# Side-chain edits in a minibinder against a MarR family regulator

The target was a DNA-binding MarR family transcriptional regulator.

Target sequence: MKAASRQVQFDELIHAPIRLRICASLAPLQWAEFAQLRDALEVADSVLSKHLKQLSEAGYVEVERFSKGGRSHVRVALTRNGRKAYIGHVAALRAMTDETT

Starting binder sequence: MTPEERAQVLHDYLGSEEPASDAEVYEEILEIMYDLRGKAVVTTLKMMKEELEKMLSQDVSPVVRRKAKFALNMVIEHYENAKKIAKNQ

A model of the two together, with the target as the first chain:
């Protein structure tokens, strides 16, 4: 079955270096803690927070805040829509660059 | 399901002569992994990588080869990313 032509779509929001890396890091995970994601991406707190806000506003990530031991903790996950958009974006990039085979 | 069994599921999916788009292949990879946590993510990606490398070393049809090459590219990327996240836990 070929649904690629309707689901393969370049996504301007995801196609930023940091946001693309956020999606790639989250895709095989149920969730990641903010600190884990920040450290893996090697970016400042404010940079990661800004990009997560943009992705959350698009409905692509879900951000859950909670208190544990008097400290704020944050978990991040791709939503179903975010996962679909990311998969479609990667496929679109592959189609754009796969001219030599 | 063990990491080895998940890698076998991916192998069996890719080994058919049924064409699949890059998006369909990628979605299947992530569906096979959907309930994994922690170290199991890294271990499963490693087993998938090894299985795909083995598959591509064999004389497989062009349909299977195309699907497996894309799958391997995605699995390698996620394996490296998952190791970074696990390292920082």
């Amino acid at each position: 079955m070929k649904a690629a032509s309707r689901q393969v779509q370049f996504d301007e929001l995801i196609h930023a270096p940091i946001r693309l890396r956020i999606c790639a890091s989250l895709a095989p995970l149920q969730w990641a803690e903010f600190a884990q994601l920040r450290d893996a991406l090697e970016v400042a707190d404010s940079v990661l927070s800004k990009h997560l806000k943009q992705l959350s506003e698009a409905g692509y990530v879900e951000v859950e805040r909670f208190s544990k031991g008097g400290r704020s903790h944050v978990r991040v996950a791709l939503t179903r829509n975010g996962r679909k958009a990311y998969i479609g974006h990667v496929a679109a990039l592959r189609a754009m660059t796969d001219e030599t085979t | 399901m063990t990491p080895e069994e998940r890698a076998q599921v991916l192998h069996d999916y890719l080994g058919s002569e049924e064409p699949a788009s890059d998006a369909e292949v990628y979605e299947e990879i992530l569906e096979i992994m959907y309930d994994l946590r922690g170290k199991a993510v890294v271990t499963t990606l490693k087993m998938m990588k090894e299985e795909l490398e083995k598959m591509l070393s064999q004389d497989v049809s062009p349909v299977v080869r195309r699907k497996a090459k894309f799958a391997l590219n995605m699995v390698i990327e996620h394996y490296e990313n998952a190791k970074k996240i696990a390292k920082n836990q």

All structures and binding outcomes here were computed, and none was measured experimentally.

## 1. His78→Tyr

Predicted binding by the His78→Tyr variant fell far below that of the starting design. His78, on binder helix 4, had hydrogen-bonded to the backbone of target Ala24 and rested against Ala24 and Pro28. With tyrosine, the binder could not be placed reliably, perhaps because the longer ring did not fit so close to the target backbone. The start remained the working design.

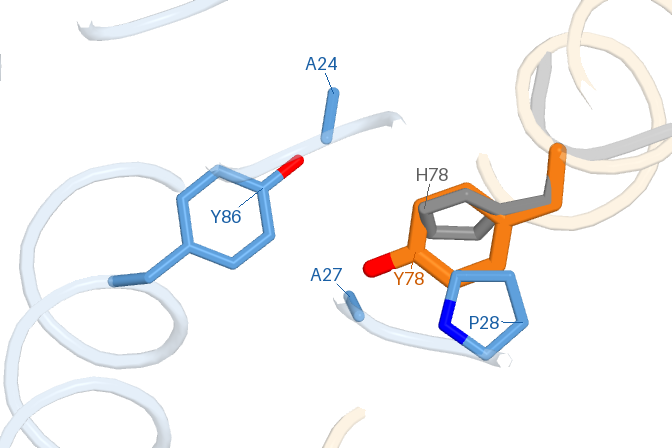
His78→Tyr is overlaid on the earlier pose near target Ala24, Pro28 and Tyr86, with the old side chain gray, the new one orange and target residues blue. Dashes in these pictures mark polar contacts in a single prediction; the text goes by what most predictions agree on, which may be fewer bonds.

## 2. Ile85→Thr

The Ile85→Thr variant, built from the working design, was predicted to be a much weaker binder. Ile85, late in helix 4, had lain against target Ser25, Leu29 and Gln36. The variant had no dependable pose, but a smaller, more polar threonine would probably cover that patch poorly.

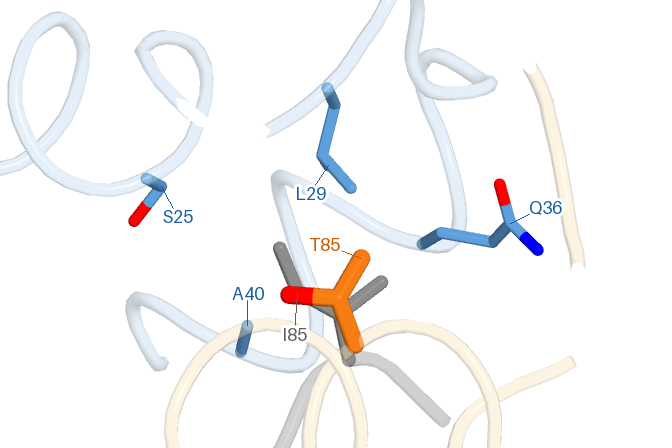
Ile85→Thr is shown with target Ser25, Leu29, Gln36 and Ala40.

## 3. Glu31→Asp + Leu36→Gly + Asn88→Leu

In the Glu31→Asp + Leu36→Gly + Asn88→Leu variant, modeled recognition of the target was far poorer. Glu31 on helix 2 had only grazed target Arg83. In the binder's loops, Leu36 had brushed target Gln30 and Asn88 had leaned on target Asp39. Glycine may have loosened its loop, and leucine is a poor partner for a carboxylate, but the binding mode was uncertain and no single edit could be blamed.

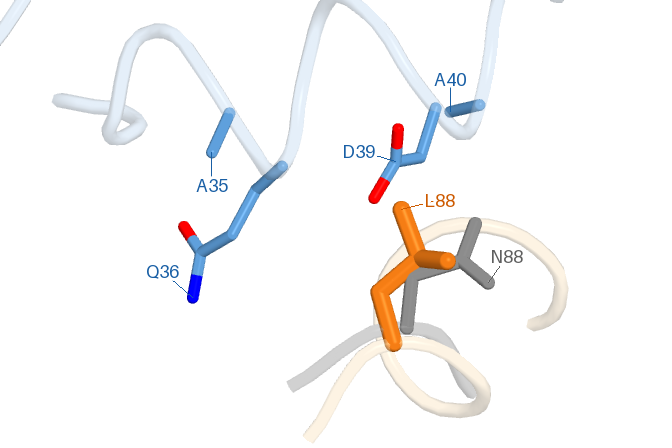
Asn88→Leu is overlaid on the earlier pose beside target Gln36, Asp39 and Ala40.

## 4. His78→Asn

For His78→Asn, the prediction was greatly weakened binding. Asparagine can donate a hydrogen bond but lacks the ring that had lain against target Ala24 and Pro28, and no convincing complex emerged. Together with the tyrosine result, this suggested that the site suited histidine's compact, polar ring.

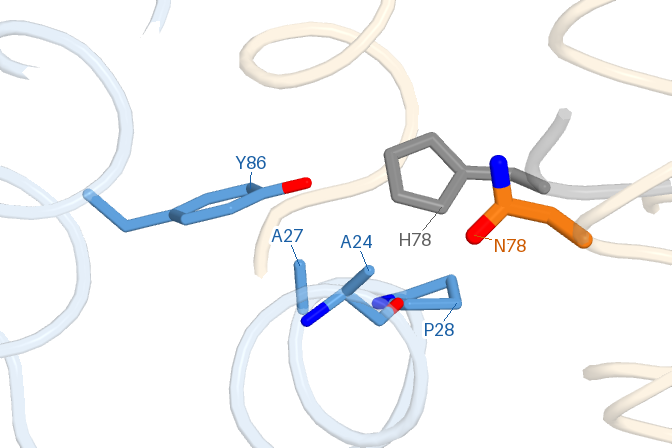
His78→Asn is shown with target Ala24, Ala27, Pro28 and Tyr86.

## 5. Asn73→Trp

Computed binding by the Asn73→Trp variant resembled that of the working design. Asn73 on helix 4 had scarcely reached target Arg94, whereas tryptophan packed against it. An indole can pair well with arginine, but the added contact brought no evident benefit and the edit was not kept.

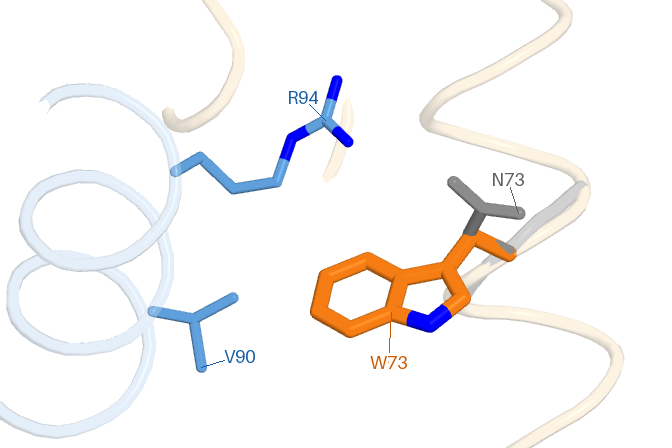
Asn73→Trp is shown with target Val90 and Arg94.

## 6. Ser21→Trp

Introducing Ser21→Trp gave a much weaker predicted binder. Ser21, in the loop before helix 2, had made no lasting contact with the target, and the variant's placement was unreliable. The contacts did not explain this loss.

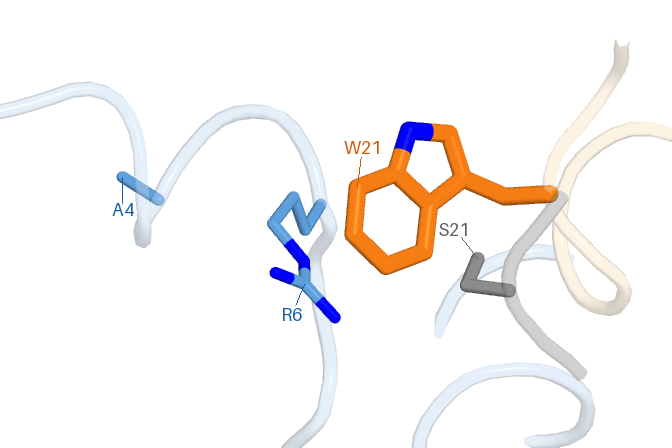
Ser21→Trp is shown with target Ala4 and Arg6.

## 7. Arg37→Ile

With Arg37→Ile, recognition was predicted to be far poorer. From the loop after helix 2, Arg37 had packed against target Gln30 and hydrogen-bonded to it. The variant found no clear docking position. A short, branched hydrocarbon may have suited this polar spot less well than a long, flexible, charged side chain.

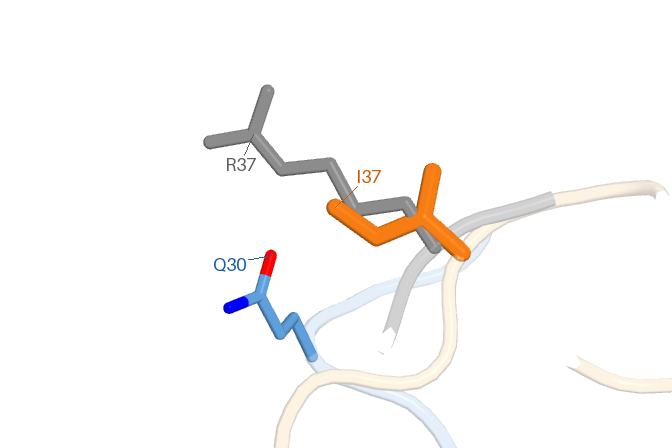
Arg37→Ile is overlaid on the earlier pose beside target Gln30.

## 8. Asp35→Gly + Asn73→Glu

For Asp35→Gly + Asn73→Glu, the prediction was improved binding, and this became the working design. Glu73 turned a marginal contact with target Arg94 into a salt bridge. In the binder loop, Gly35 gave up aspartate's faint contact with target Gln30, and Arg37 lost its hydrogen bond to the same residue. The new charge pair was a plausible source of the gain, although neither edit was tested alone.

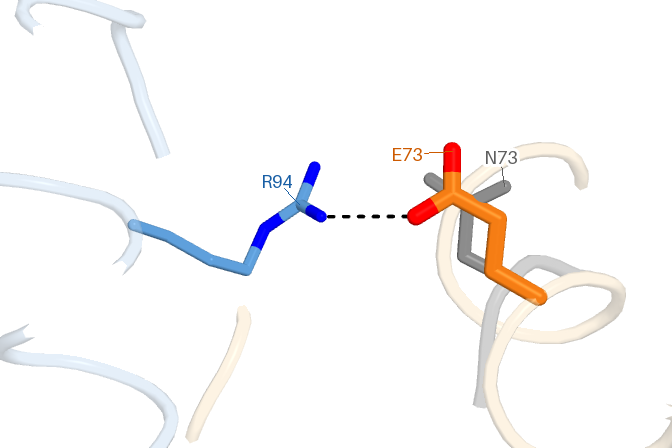
Asn73→Glu is shown with target Arg94.

## 9. Met74→Tyr

Modeled binding by the Met74→Tyr variant trailed that of the working design by a wide margin. Met74 on helix 4 had lightly touched target Val90, while tyrosine lay against Arg94 instead. Binder Phe70 lost its own contact with that arginine, and binder Tyr26 came away from target Ile87. The rigid ring seemed to disturb its neighbors' packing.

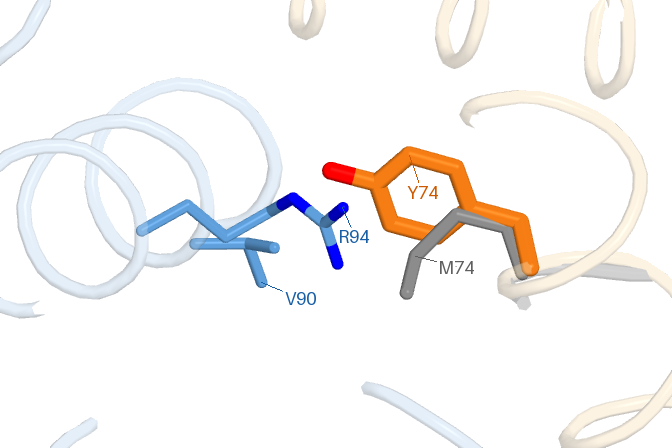
Met74→Tyr is shown with target Val90 and Arg94.

## 10. Glu27→Leu

The Glu27→Leu variant was predicted to be a weaker binder than the working design. At this helix 2 position, leucine still met target Arg6 and Ile87 but could not keep the salt bridge to Arg6. Binder Ala23 and Tyr34 gained contacts with target Ala91 and Arg83, respectively. However, binder Tyr26 lost its packing against target Tyr86 and Ile87, and binder Leu30 left target Pro28, so the cost may have come from this wider rearrangement.

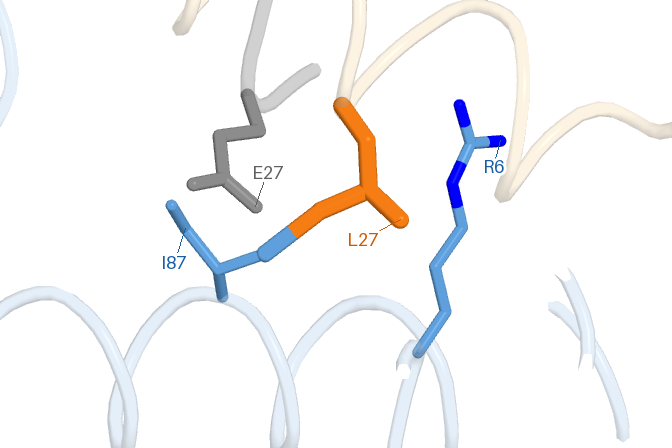
Glu27→Leu is shown with target Arg6 and Ile87.

## 11. Ile85→Thr

When Ile85→Thr was made in the updated working design, predicted recognition was again far poorer. Threonine held none of isoleucine's contacts with target Ser25, Leu29 and Gln36, and binder Asn88 parted from target Asp39. This supported the idea that a larger hydrophobic side chain anchored the end of helix 4.

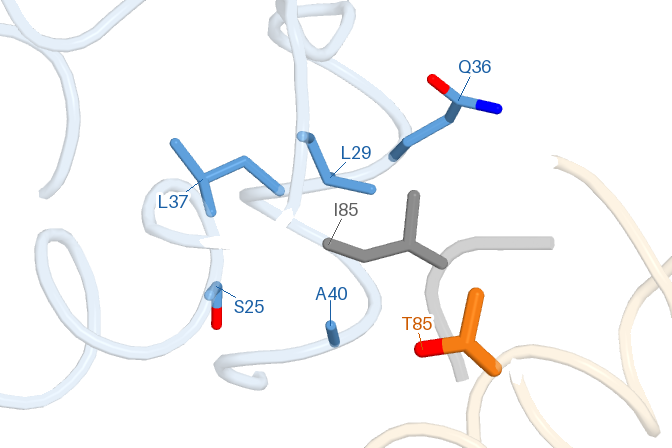
Ile85→Thr is shown with target Ser25, Leu29, Gln36, Leu37 and Ala40.

## 12. Glu27→Pro

For Glu27→Pro, computed binding was essentially unchanged, and the edit was not carried forward. Proline stayed against target Ile87 but lost Arg6, salt bridge included. As with leucine, binder Tyr34 gained target Arg83 and binder Leu30 lost target Pro28. The salt bridge therefore looked dispensable. Binder Tyr26 kept its packing this time, which might explain why proline fared better than leucine.

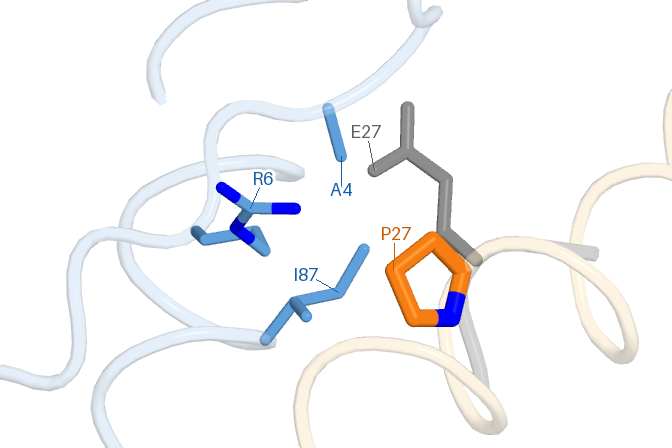
Glu27→Pro is shown with target Ala4, Arg6 and Ile87.

## 13. Leu30→Met

Predicted binding by the Leu30→Met variant fell short of the working design's. Leu30 on helix 2 had spanned target Ala27, Pro28 and Ile87. Methionine kept Ala27 and Ile87, but both it and binder Met33 lost Pro28. Leucine's branched shape probably fitted this nonpolar surface better.

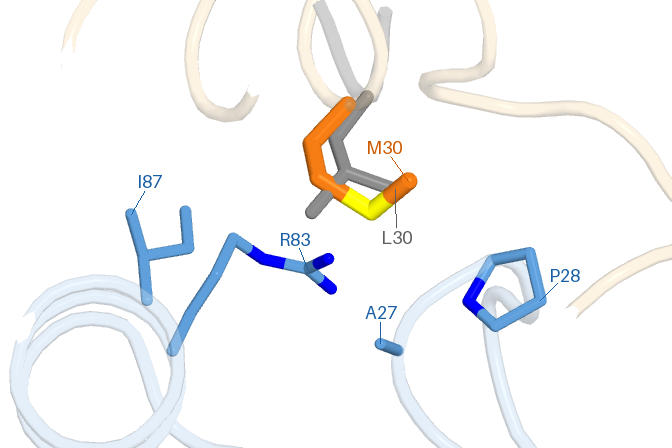
Leu30→Met is shown with target Ala27, Pro28, Arg83 and Ile87.

## 14. Ala23→Lys + Glu31→Lys + Glu73→Arg

In the Ala23→Lys + Glu31→Lys + Glu73→Arg variant, modeled recognition was intact but no better, so the working design stood. On helix 2, Lys23 reached target Gln7 and Val8, where alanine had only skimmed the surface nearby, and position 31 stayed clear of the target. Arg73 replaced the salt bridge to target Arg94 with a close approach of like charges. The new packing may have offset that repulsion, or the bridge may have mattered less than it seemed.

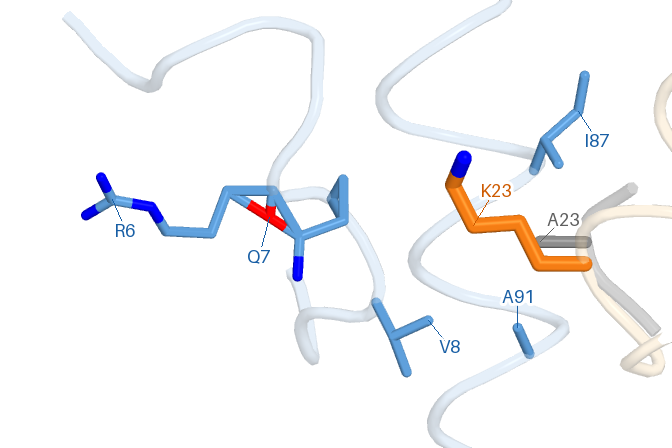
Ala23→Lys is shown with target Arg6, Gln7, Val8, Ile87 and Ala91.

## 15. Tyr34→Glu

Built from the working design, the Tyr34→Glu variant was the stronger predicted binder and replaced it. Tyr34, in the loop after helix 2, had no persistent partner, while glutamate just reached target Arg80 and Arg83. Attraction to these positive charges could have helped even without a salt bridge. Farther away, binder Ile85 exchanged target Ser25 for the more hydrophobic Leu37 and Ala40.

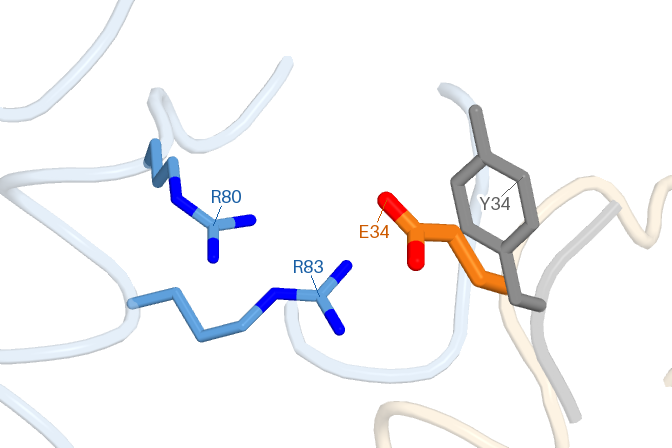
Tyr34→Glu is shown with target Arg80 and Arg83.

## 16. Ala23→Gln

For Ala23→Gln, the prediction was weakened binding. Ala23, early in helix 2, had made glancing contacts with target Val8, Ile87 and Ala91, and glutamine settled against Val8 alone. The contacts offered no clear cause, and size alone seemed an unlikely one, since lysine had been tolerated here alongside other edits.

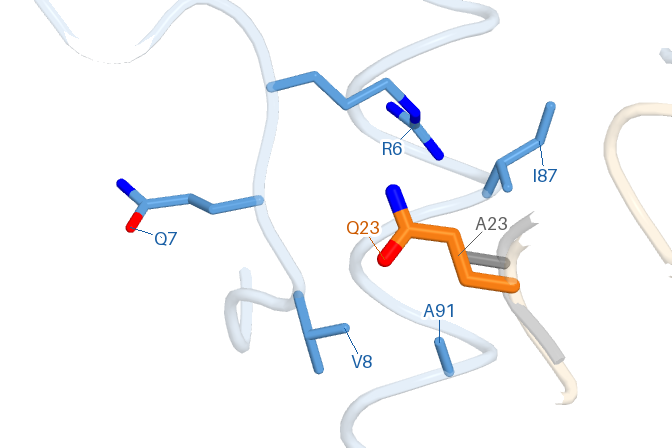
Ala23→Gln is shown with target Val8, Ile87 and Ala91.

## 17. Ala86→Phe

Predicted binding by the Ala86→Phe variant far surpassed that of the working design, and the edit was kept. Binder Ala86, near the end of helix 4, had made no stable target contact. Phenylalanine reached target Leu29, probably burying more nonpolar surface beside binder Ile85. Elsewhere, binder Glu34 formed a salt bridge with target Arg83, while binder Met33 lost target Pro28.

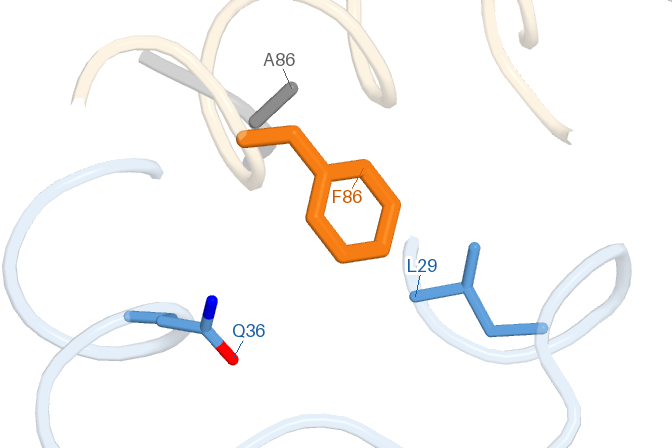
Ala86→Phe is shown with target Leu29 and Gln36.

## 18. Tyr26→Leu + Glu31→Asp + Leu36→Val

In the Tyr26→Leu + Glu31→Asp + Leu36→Val variant, computed recognition was better, and all three edits were kept. Leu26 on helix 2 held on to target Ile87 and Val90 but gave up tyrosine's packing and hydrogen bond with Tyr86. Asp31 formed a salt bridge with target Arg83, which glutamate had only grazed, and Val36 in the loop dropped a faint contact with target Gln30.

Binder Ala23, Leu30 and Met33 gained packing against target Arg6, Tyr86 and Pro28, respectively, while binder His78 lost its hydrogen bond to the target's Ala24 backbone. Charge pairing and repacking may both have contributed, but no edit could be credited alone. Glu31→Asp had also been part of the much poorer variant 3.

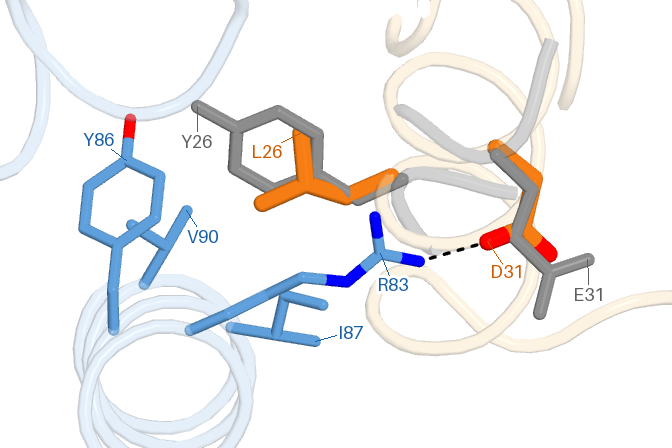
Tyr26→Leu + Glu31→Asp is shown with target Arg83, Tyr86, Ile87 and Val90.

## The final design and what the target favored

Variant 18 was the best overall, with far better predicted binding than the start and a confidently modeled interface. It carried Tyr26→Leu + Glu31→Asp + Tyr34→Glu + Asp35→Gly + Leu36→Val + Asn73→Glu + Ala86→Phe.

Final binder sequence: MTPEERAQVLHDYLGSEEPASDAEVLEEILDIMEGVRGKAVVTTLKMMKEELEKMLSQDVSPVVRRKAKFALEMVIEHYENAKKIFKNQ

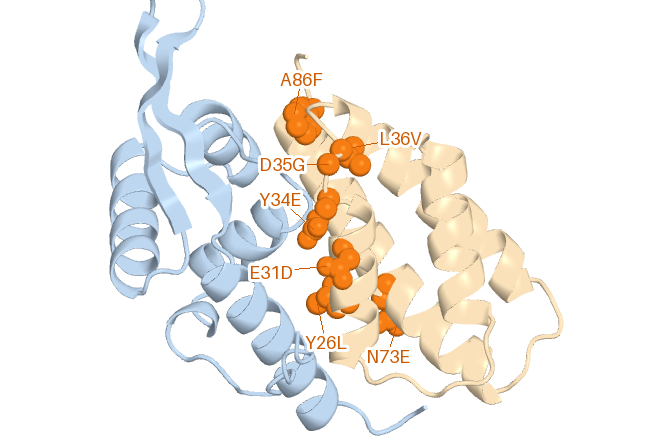
The final complex is shown with the target pale blue, the binder pale orange and the side chains that differ from the start as orange spheres.

The predictions favored close hydrophobic cover of the target's Pro28–Leu29 loop and its neighboring helices. On the binder, that meant isoleucine at 85, phenylalanine at 86 against target Leu29, and leucine at 30 spanning target Pro28 and Ile87. Binder Leu26 and Met74 covered target Val90. Position 78 favored histidine, whose ring finally lay against target Pro28 and hydrogen-bonded to Tyr86, and position 37 favored arginine over isoleucine beside target Gln30.

Around this core, the better predicted designs set acidic side chains against the target's arginines: binder Asp31 and Glu34 at Arg83, and binder Asp22 and Glu73 at Arg94. Binder Glu24 and Glu27 likewise paired with target Arg6, although individual salt bridges could be lost without a net penalty.

The predictions argued against threonine at binder position 85, tyrosine or asparagine at 78, and bulky aromatics at 21 or 74, and less strongly against methionine at 30, leucine at 27 and glutamine at 23. Added bulk was favored where it reached nonpolar target surface, as at Leu29, and disfavored where it appeared to displace existing packing.